# Fitting an antibody to the helices of a DUF6673 protein

A helical surface that mixes hydrophobic and charged side chains poses a chemical problem: a binder must cover the greasy patches without stripping water from charges it cannot pair. Here that surface belongs to a DUF6673 domain-containing protein from Clostridium, and the binder is an antibody Fv. All structures and binding effects below are computed, not measured.

Target: MKINGVELDLDLYDADIMDGYTEAMKKIDEKQKNKSIEGLSNGEIIRQECEMVFDFFNDVFGPGTDKKVFGDKTNIKICLNAFKQVVEYSASISKDLAKLYKIK

Starting design: VH: QVQLVQSGAEVKKPGASVKVSCKASGYLLIINEINWMRQAPGQGLEWMGWIMSLLDDITYADKFQGRVTFTLDTSISTAYMELSRLRSDDTAVYYCARSSPYRPGYYFDYWGQGTLVTVSS VL: DVVMTQSPLSLPVTLGQPASISCRSSQSIFSLLFNSLPHWYLQKPGQSPQLLIYLVSNRASGVPDRFSGSGSGTDFTLKISRVEAEDVGVYYCMQSDYSLATFGQGTKLEIK

Predicted complex (target, then binder):
Amino acid sequence: MKINGVELDLDLYDADIMDGYTEAMKKIDEKQKNKSIEGLSNGEIIRQECEMVFDFFNDVFGPGTDKKVFGDKTNIKICLNAFKQVVEYSASISKDLAKLYKIK
Amino acid sequence: QVQLVQSGAEVKKPGASVKVSCKASGYLLIINEINWMRQAPGQGLEWMGWIMSLLDDITYADKFQGRVTFTLDTSISTAYMELSRLRSDDTAVYYCARSSPYRPGYYFDYWGQGTLVTVSS
Amino acid sequence: DVVMTQSPLSLPVTLGQPASISCRSSQSIFSLLFNSLPHWYLQKPGQSPQLLIYLVSNRASGVPDRFSGSGSGTDFTLKISRVEAEDVGVYYCMQSDYSLATFGQGTKLEIK
Repeated sequence: MKINGVELDLDLYDADIMDGYTEAMKKIDEKQKNKSIEGLSNGEIIRQECEMVFDFFNDVFGPGTDKKVFGDKTNIKICLNAFKQVVEYSASISKDLAKLYKIK
Repeated sequence: QVQLVQSGAEVKKPGASVKVSCKASGYLLIINEINWMRQAPGQGLEWMGWIMSLLDDITYADKFQGRVTFTLDTSISTAYMELSRLRSDDTAVYYCARSSPYRPGYYFDYWGQGTLVTVSS
Repeated sequence: DVVMTQSPLSLPVTLGQPASISCRSSQSIFSLLFNSLPHWYLQKPGQSPQLLIYLVSNRASGVPDRFSGSGSGTDFTLKISRVEAEDVGVYYCMQSDYSLATFGQGTKLEIK
């Protein structure tokens, strides 16, 4: 898949890659639940959200991926759009897997 | 402390529209999704859809497509649900609830108190 | 679309006894590969719903440990080890998959 002009490979048919993706998804959900916004400015809240997405991309695609995809920008719209594209790709694989296991 | 506070109960005639508000506090509204549910008297919960305007990401459940509109006014941290061409079977309590854009699995961690909409002749 | 089927729909329980509620998803076990795992909500009388269990088995903040969730594939269960008077209400399972959310029919728990 291509995200912000960067070609990224995520073979969710591979068991180890699927396990790594699943673990990264659980980790970002746990981070979201455990974060605190108390006393933070709106800019600090935005940075906190972006950093969670940076960590996700590095966890899934390897160290340094956040720099390749996002550069020096800390932009929440860019980050959430990139995250959404990964989720939409995984959903397409889920539909394909559903067809392989269809028993009716 | 995250809180969702909805507008008061409404009585409408068939064919009218209703606009329910949901004011968010304790978090930055544009970062999370707002989901809308309804519950007819004595019935279960029904998901109507969700909105995250930062990404231009709006989904309406098929049953409500063409009759429901979700909007946000971020300047007052308020989400809106408008349902048009009301019928008597639209009588229900309407809820807003928050979810995270981070998958896996949406769950609704904070709910509004509900808004009773009564549609009667 | 996903259909969530709860059983039983009515659950009278003696105070202090265990209770068990079943939820079955119409989608197969492979949906777990993308963490499309069900959640549970409790709606107490006259109140809005509240999150009870998320992602099958995780208790929400402030939920007593007498509540537990389990399951895999298409079959999921909510258990209450000892029912208390404050547990009265309607229990809903919910699955959100891709970008759609679907509730079960609800299970009304009452003290008999």

HC and LC mark the binder's heavy and light chains; unprefixed residues belong to the target. Numbering is sequential along each chain. Each variant is compared with the working design, the best so far.

## HC serine 100 to alanine, HC arginine 103 to alanine

Q: I need a binder at least as good as the starting design. Does this double alanine variant qualify?

A: No, it is predicted to fall short. HC Ala100 rests against Gln32, while HC Ala103, like the arginine before it, only grazes the target. These contacts do not explain the decline.

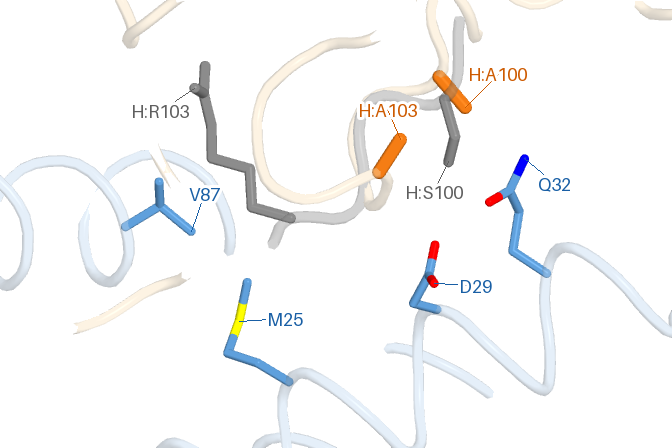
HC serine 100 and HC arginine 103 to alanine, with old side chains gray, new ones orange, and target Met25, Asp29 and Gln32 blue. Throughout, dashed lines are the polar contacts of just the one model drawn; only those that persist from model to model count as bonds in the text.

## HC leucine 55 to phenylalanine, HC serine 100 to methionine

Q: How do these larger side chains alter recognition?

A: Predicted recognition is about unchanged, so the starting design stays. HC Phe55 adds contact with Lys77 and HC Met100 with Gln32, but HC Tyr102 loses its hydrogen bond to Glu49. Gains and losses may cancel.

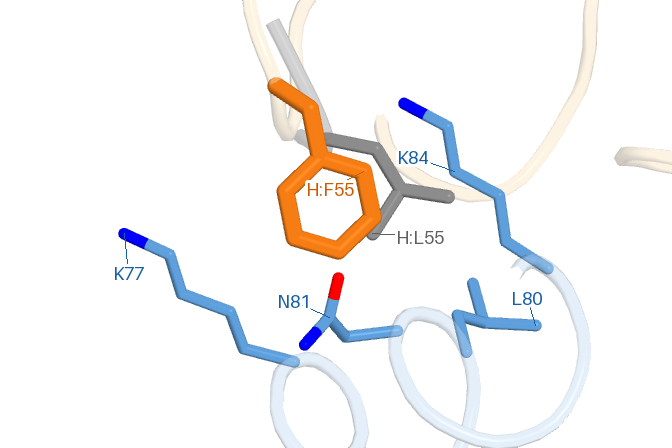
HC leucine 55 to phenylalanine, with Lys77, Leu80 and Asn81.

## HC proline 101 to leucine, HC proline 104 to isoleucine

Q: What does replacing both prolines do to binding?

A: It strengthens predicted binding, and both replacements are kept. In a shifted pose, HC Leu101 presses against Gln32 and Leu80, while HC Ile104 trades Met25 for Ile28, Asp29 and Phe83. Branched side chains plausibly reach surface that compact proline rings cannot.

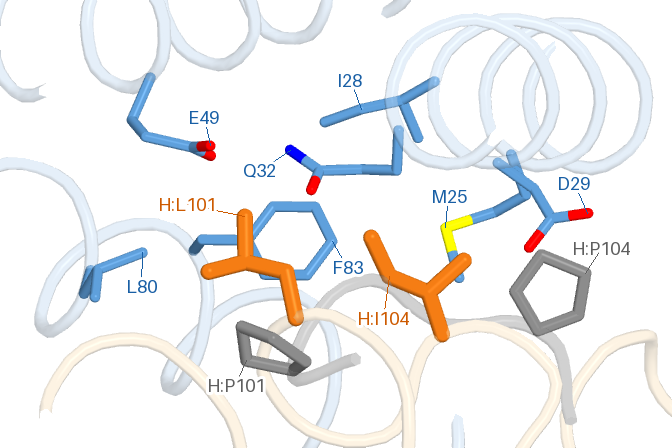
HC proline 101 to leucine and HC proline 104 to isoleucine, with Ile28, Leu80 and Phe83.

## HC glycine 26 to proline, LC tyrosine 54 to tryptophan

Q: Does this pair make the binder less effective?

A: Yes, in the prediction. HC Pro26 loses glycine's faint contact with Ile37, and LC Trp54 only brushes Lys33, where tyrosine packs. The pose shifts, perhaps to accommodate a stiffer backbone or a wider ring.

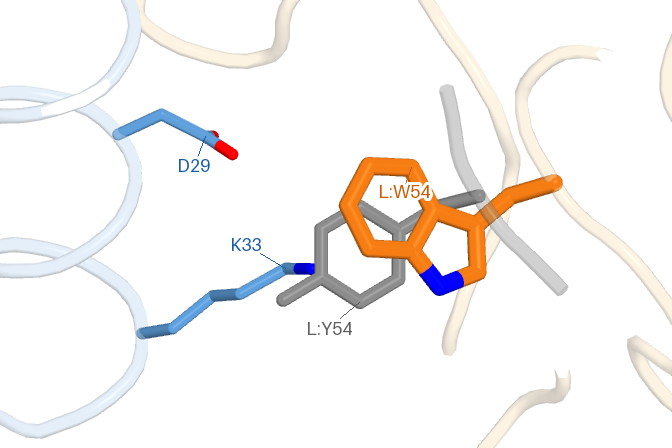
LC tyrosine 54 to tryptophan, with Asp29 and Lys33.

## HC leucine 54 to aspartate, HC tyrosine 102 to leucine, LC serine 31 to glutamate

Q: Could you tell me whether this variant loses or gains affinity?

A: It gains greatly in predicted affinity and becomes the working design. The pose shifts, and HC Leu102 nestles among Ile28, Gln32, Val53, Leu80 and Phe83, whereas tyrosine leans only on Lys84. That largely hydrophobic pocket seems to suit leucine.

HC Asp54 gives up Ile76 but forms a salt bridge with Lys77. LC position 31 has no lasting contact before or after. No replacement can take sole credit.

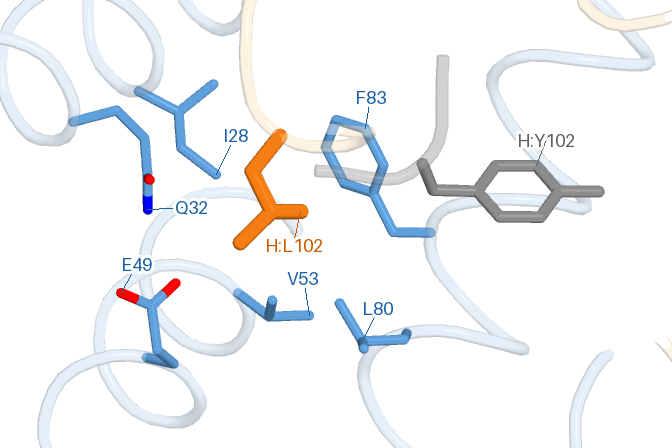
HC tyrosine 102 to leucine among Ile28, Val53, Leu80 and Phe83, with the old binder laid onto the new pose.

## HC leucine 101 to proline, HC isoleucine 104 to glutamine

Q: Does this variant at least match the working design?

A: No, it is predicted to fall far short. HC Pro101 keeps Leu80 but loses Phe83 and Lys84. HC Gln104 keeps Met25 but loses Lys26 and the backbone hydrogen bond to Asp29. The loop apparently loosens on both helices.

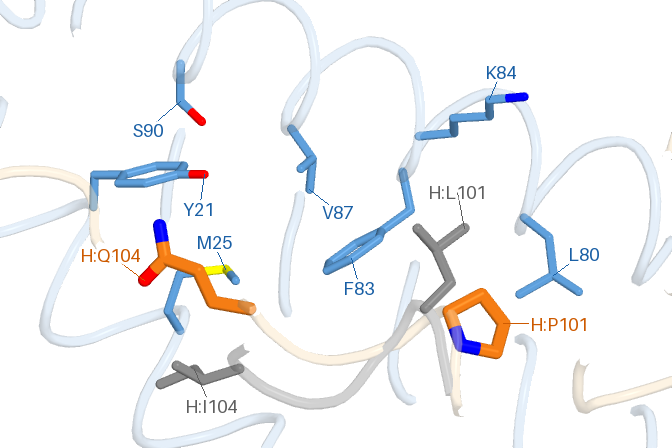
HC leucine 101 to proline and HC isoleucine 104 to glutamine, with Met25, Leu80 and Phe83.

## HC serine 53 to glycine, HC serine 100 to aspartate

Q: How does replacing these serines change recognition?

A: Modelled recognition holds about steady, and neither is kept. HC Gly53 loses a glancing contact with Lys77. HC Asp100 gains a hydrogen bond to Gln32, possibly offset by LC Asn35 losing one to the Ser90 backbone.

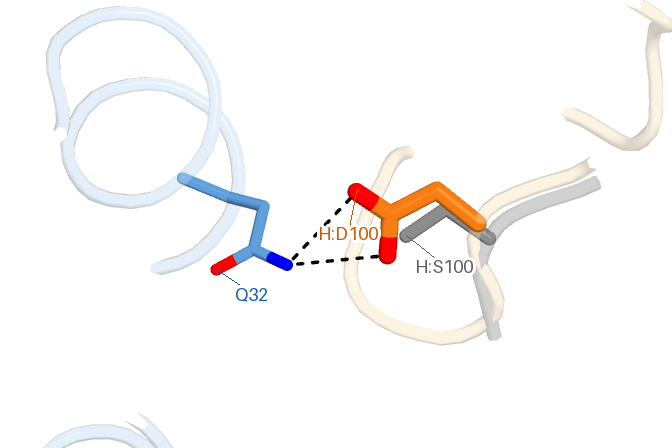
HC serine 100 to aspartate, with Gln32.

## HC arginine 103 to glutamine, LC phenylalanine 30 to tryptophan

Q: What do these replacements do to binding?

A: They sharply weaken predicted binding. HC Arg103 forms a salt bridge with Asp29; neutral glutamine forfeits it, though it also removes a like charge near Lys33. LC Trp30 keeps most of phenylalanine's contacts but loses Ala98. The missing bridge is a plausible, unisolated cause.

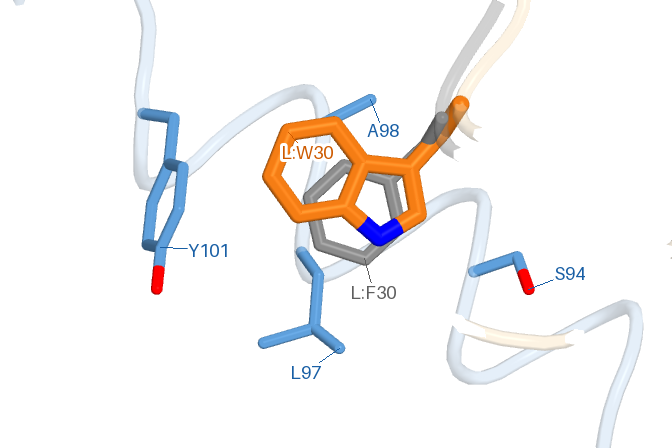
LC phenylalanine 30 to tryptophan, with Ser94, Leu97, Ala98 and Tyr101.

## HC tyrosine 27 to leucine, LC leucine 33 to methionine

Q: Is the binder less effective with this pair?

A: Yes, it is predicted to be much less effective. HC position 27 skims Ile37 either way. LC Met33 exchanges Tyr21 for Ser90, and HC Leu28 loses Asn42 and Ile46. Flexible methionine may fit less snugly, or the tyrosine may support its own loop.

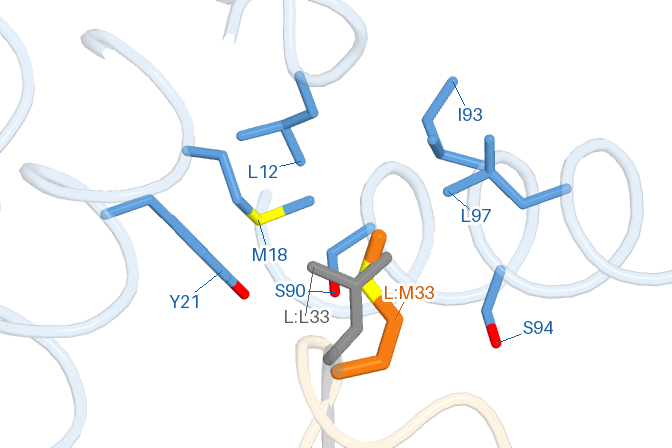
LC leucine 33 to methionine, with Met18, Tyr21, Ser90 and Ile93.

## LC phenylalanine 30 to histidine, LC leucine 33 to histidine

Q: Does the double histidine variant gain or lose affinity?

A: Its computed affinity drops steeply. LC His30 lets go of the stretch from Ser94 to Tyr101, and LC His33 loses Met18, Tyr21 and Ile93. Histidine is probably too polar for this patch.

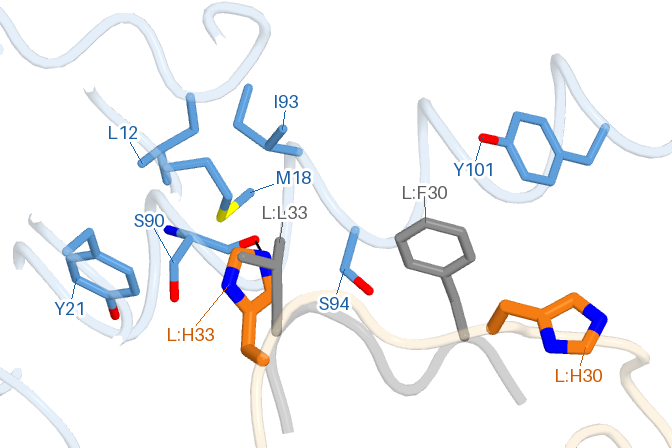
LC phenylalanine 30 and LC leucine 33 to histidine, with Met18, Ser94 and Tyr101.

## HC serine 100 to asparagine, LC phenylalanine 30 to leucine

Q: Does this variant clear the bar set by the working design?

A: Yes, it is predicted to surpass it, and both replacements carry forward. HC Asn100 hydrogen bonds to Gln32, which serine hardly reaches. LC Leu30 retains only Leu97 of phenylalanine's partners. A neutral amide may be cheaper to bury than the earlier aspartate, but either replacement could supply the gain.

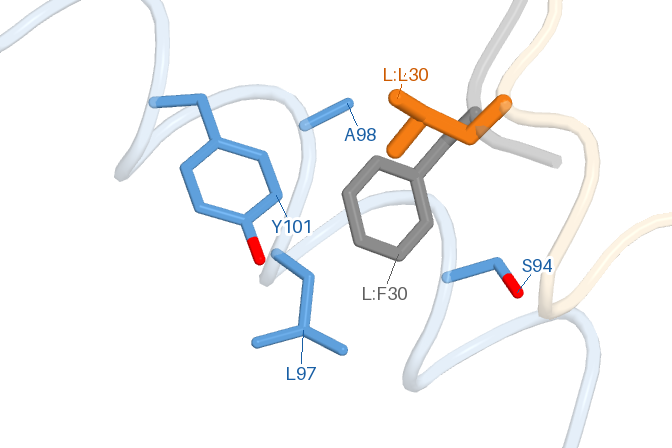
LC phenylalanine 30 to leucine, with Ser94, Leu97, Ala98 and Tyr101.

## HC phenylalanine 108 to leucine, LC leucine 33 to alanine

Q: How do these smaller side chains affect recognition?

A: Predicted recognition worsens greatly. LC Leu33 sits against Met18 and Ser94, whereas alanine loses Met18 and merely skims Ser94. HC position 108 has no stable target contact, so any effect there is presumably indirect.

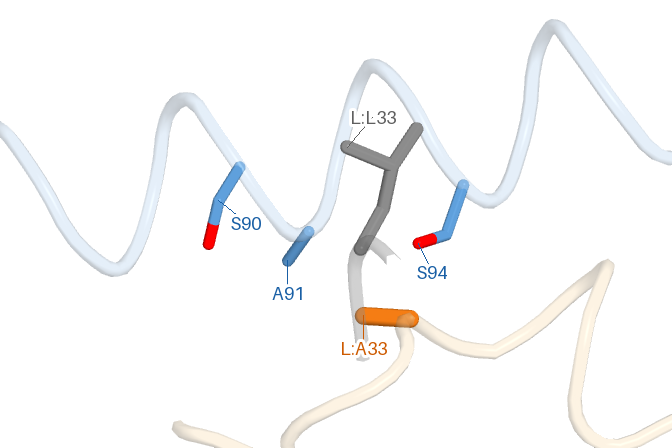
LC leucine 33 to alanine near Ser90, Ala91 and Ser94, with the old binder laid onto the new pose.

## HC aspartate 54 to valine, LC leucine 33 to alanine

Q: What happens to binding with this pair?

A: Modelled binding weakens. HC Val54 packs against Lys77, which aspartate by now only grazes, but LC Ala33 again loses Met18. Alanine looks too short to cover it.

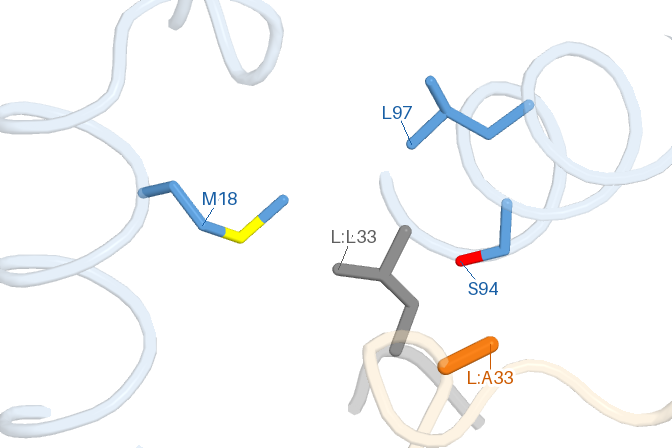
LC leucine 33 to alanine, with Met18, Ser94 and Leu97.

## HC aspartate 54 to valine, LC serine 96 to aspartate, LC leucine 100 to serine

Q: Do these replacements render the binder less effective?

A: Yes, far less, by prediction. HC Val54 again meets Lys77, while HC Ile30 loses Ile76 and HC Ile31 loses Ile45. Neither LC position holds the target before or after, so the contacts leave the size of the loss unexplained.

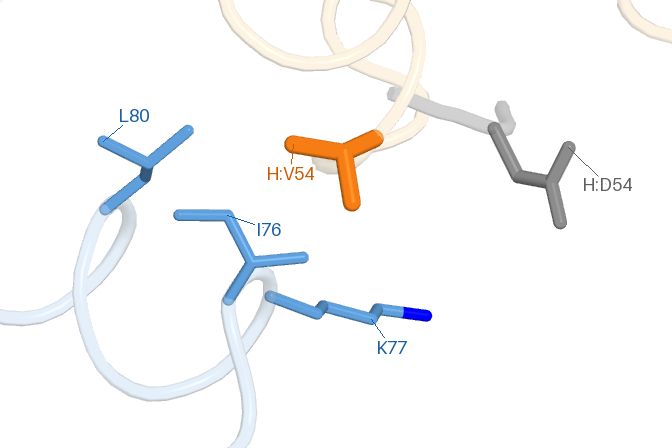
HC aspartate 54 to valine, with Ile76, Lys77 and Leu80.

## LC isoleucine 29 to valine, LC leucine 33 to alanine, LC tyrosine 98 to glycine

Q: Is affinity gained or lost when these side chains shrink?

A: A large loss is predicted, and the pose is too uncertain to assign contacts. In the working design, only LC Leu33 of the three packs firmly against the target; the others may support loop shape.

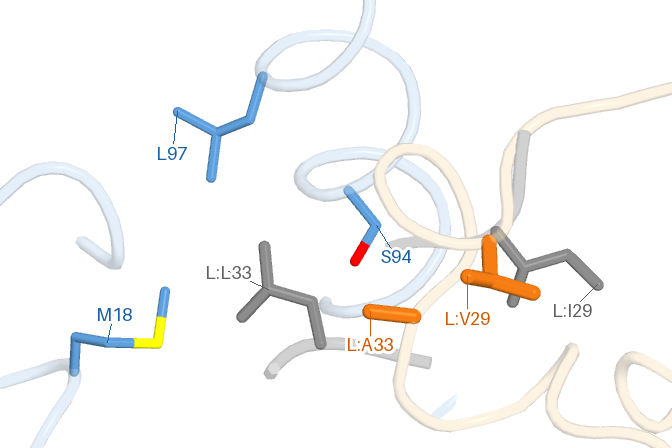
LC isoleucine 29 to valine and LC leucine 33 to alanine, laid onto the earlier design's pose near Met18, Ser94 and Leu97.

## HC leucine 28 to histidine, HC isoleucine 104 to valine

Q: Is this variant at least as good as the working design?

A: No, it is predicted to be far worse. HC His28 hydrogen bonds to Asn42 but loses Ile46. HC Val104 keeps the backbone bond to Asp29 but loses Lys26. The new bond apparently cannot repay the lost packing.

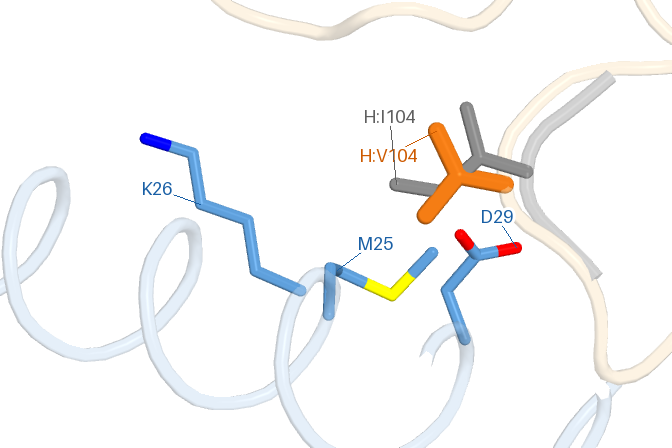
HC isoleucine 104 to valine, with Met25, Lys26 and Asp29.

## What this target asks of a binder

The best design carries HC Asp54, HC Asn100, HC Leu101, HC Leu102, HC Ile104, LC Leu30 and LC Glu31. Its interface is confidently modelled, and it is predicted to bind far better than the start.

Final design: VH: QVQLVQSGAEVKKPGASVKVSCKASGYLLIINEINWMRQAPGQGLEWMGWIMSDLDDITYADKFQGRVTFTLDTSISTAYMELSRLRSDDTAVYYCARSNLLRIGYYFDYWGQGTLVTVSS VL: DVVMTQSPLSLPVTLGQPASISCRSSQSILELLFNSLPHWYLQKPGQSPQLLIYLVSNRASGVPDRFSGSGSGTDFTLKISRVEAEDVGVYYCMQSDYSLATFGQGTKLEIK

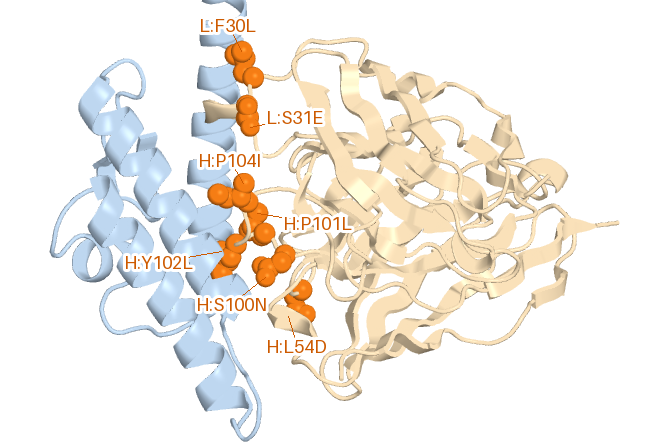
The final complex, target pale blue and binder pale orange, with side chains that differ from the start as orange spheres.

The predictions favor branched hydrophobic side chains in the third heavy-chain loop: HC Leu101 and HC Leu102 against Leu80 and Phe83, and HC Ile104 against Met25 and Lys26. Around them, they favor matched polar partners: HC Asn100 for Gln32, HC Arg103 for Asp29, and the acidic HC Asp56 and HC Asp57 for Lys77 and Lys84. Farther out, HC Leu28 covers Ile45 and Ile46, LC Leu30 covers Leu97, and LC Leu33 covers Met18.

Because the replacements come in groups, each preference is an inference. Still, the predictions argue against restoring the loop's prolines, removing the charge of HC Arg103, putting polar side chains on the hydrophobic patches, or changing LC Leu33, since every variant that does so fares worse.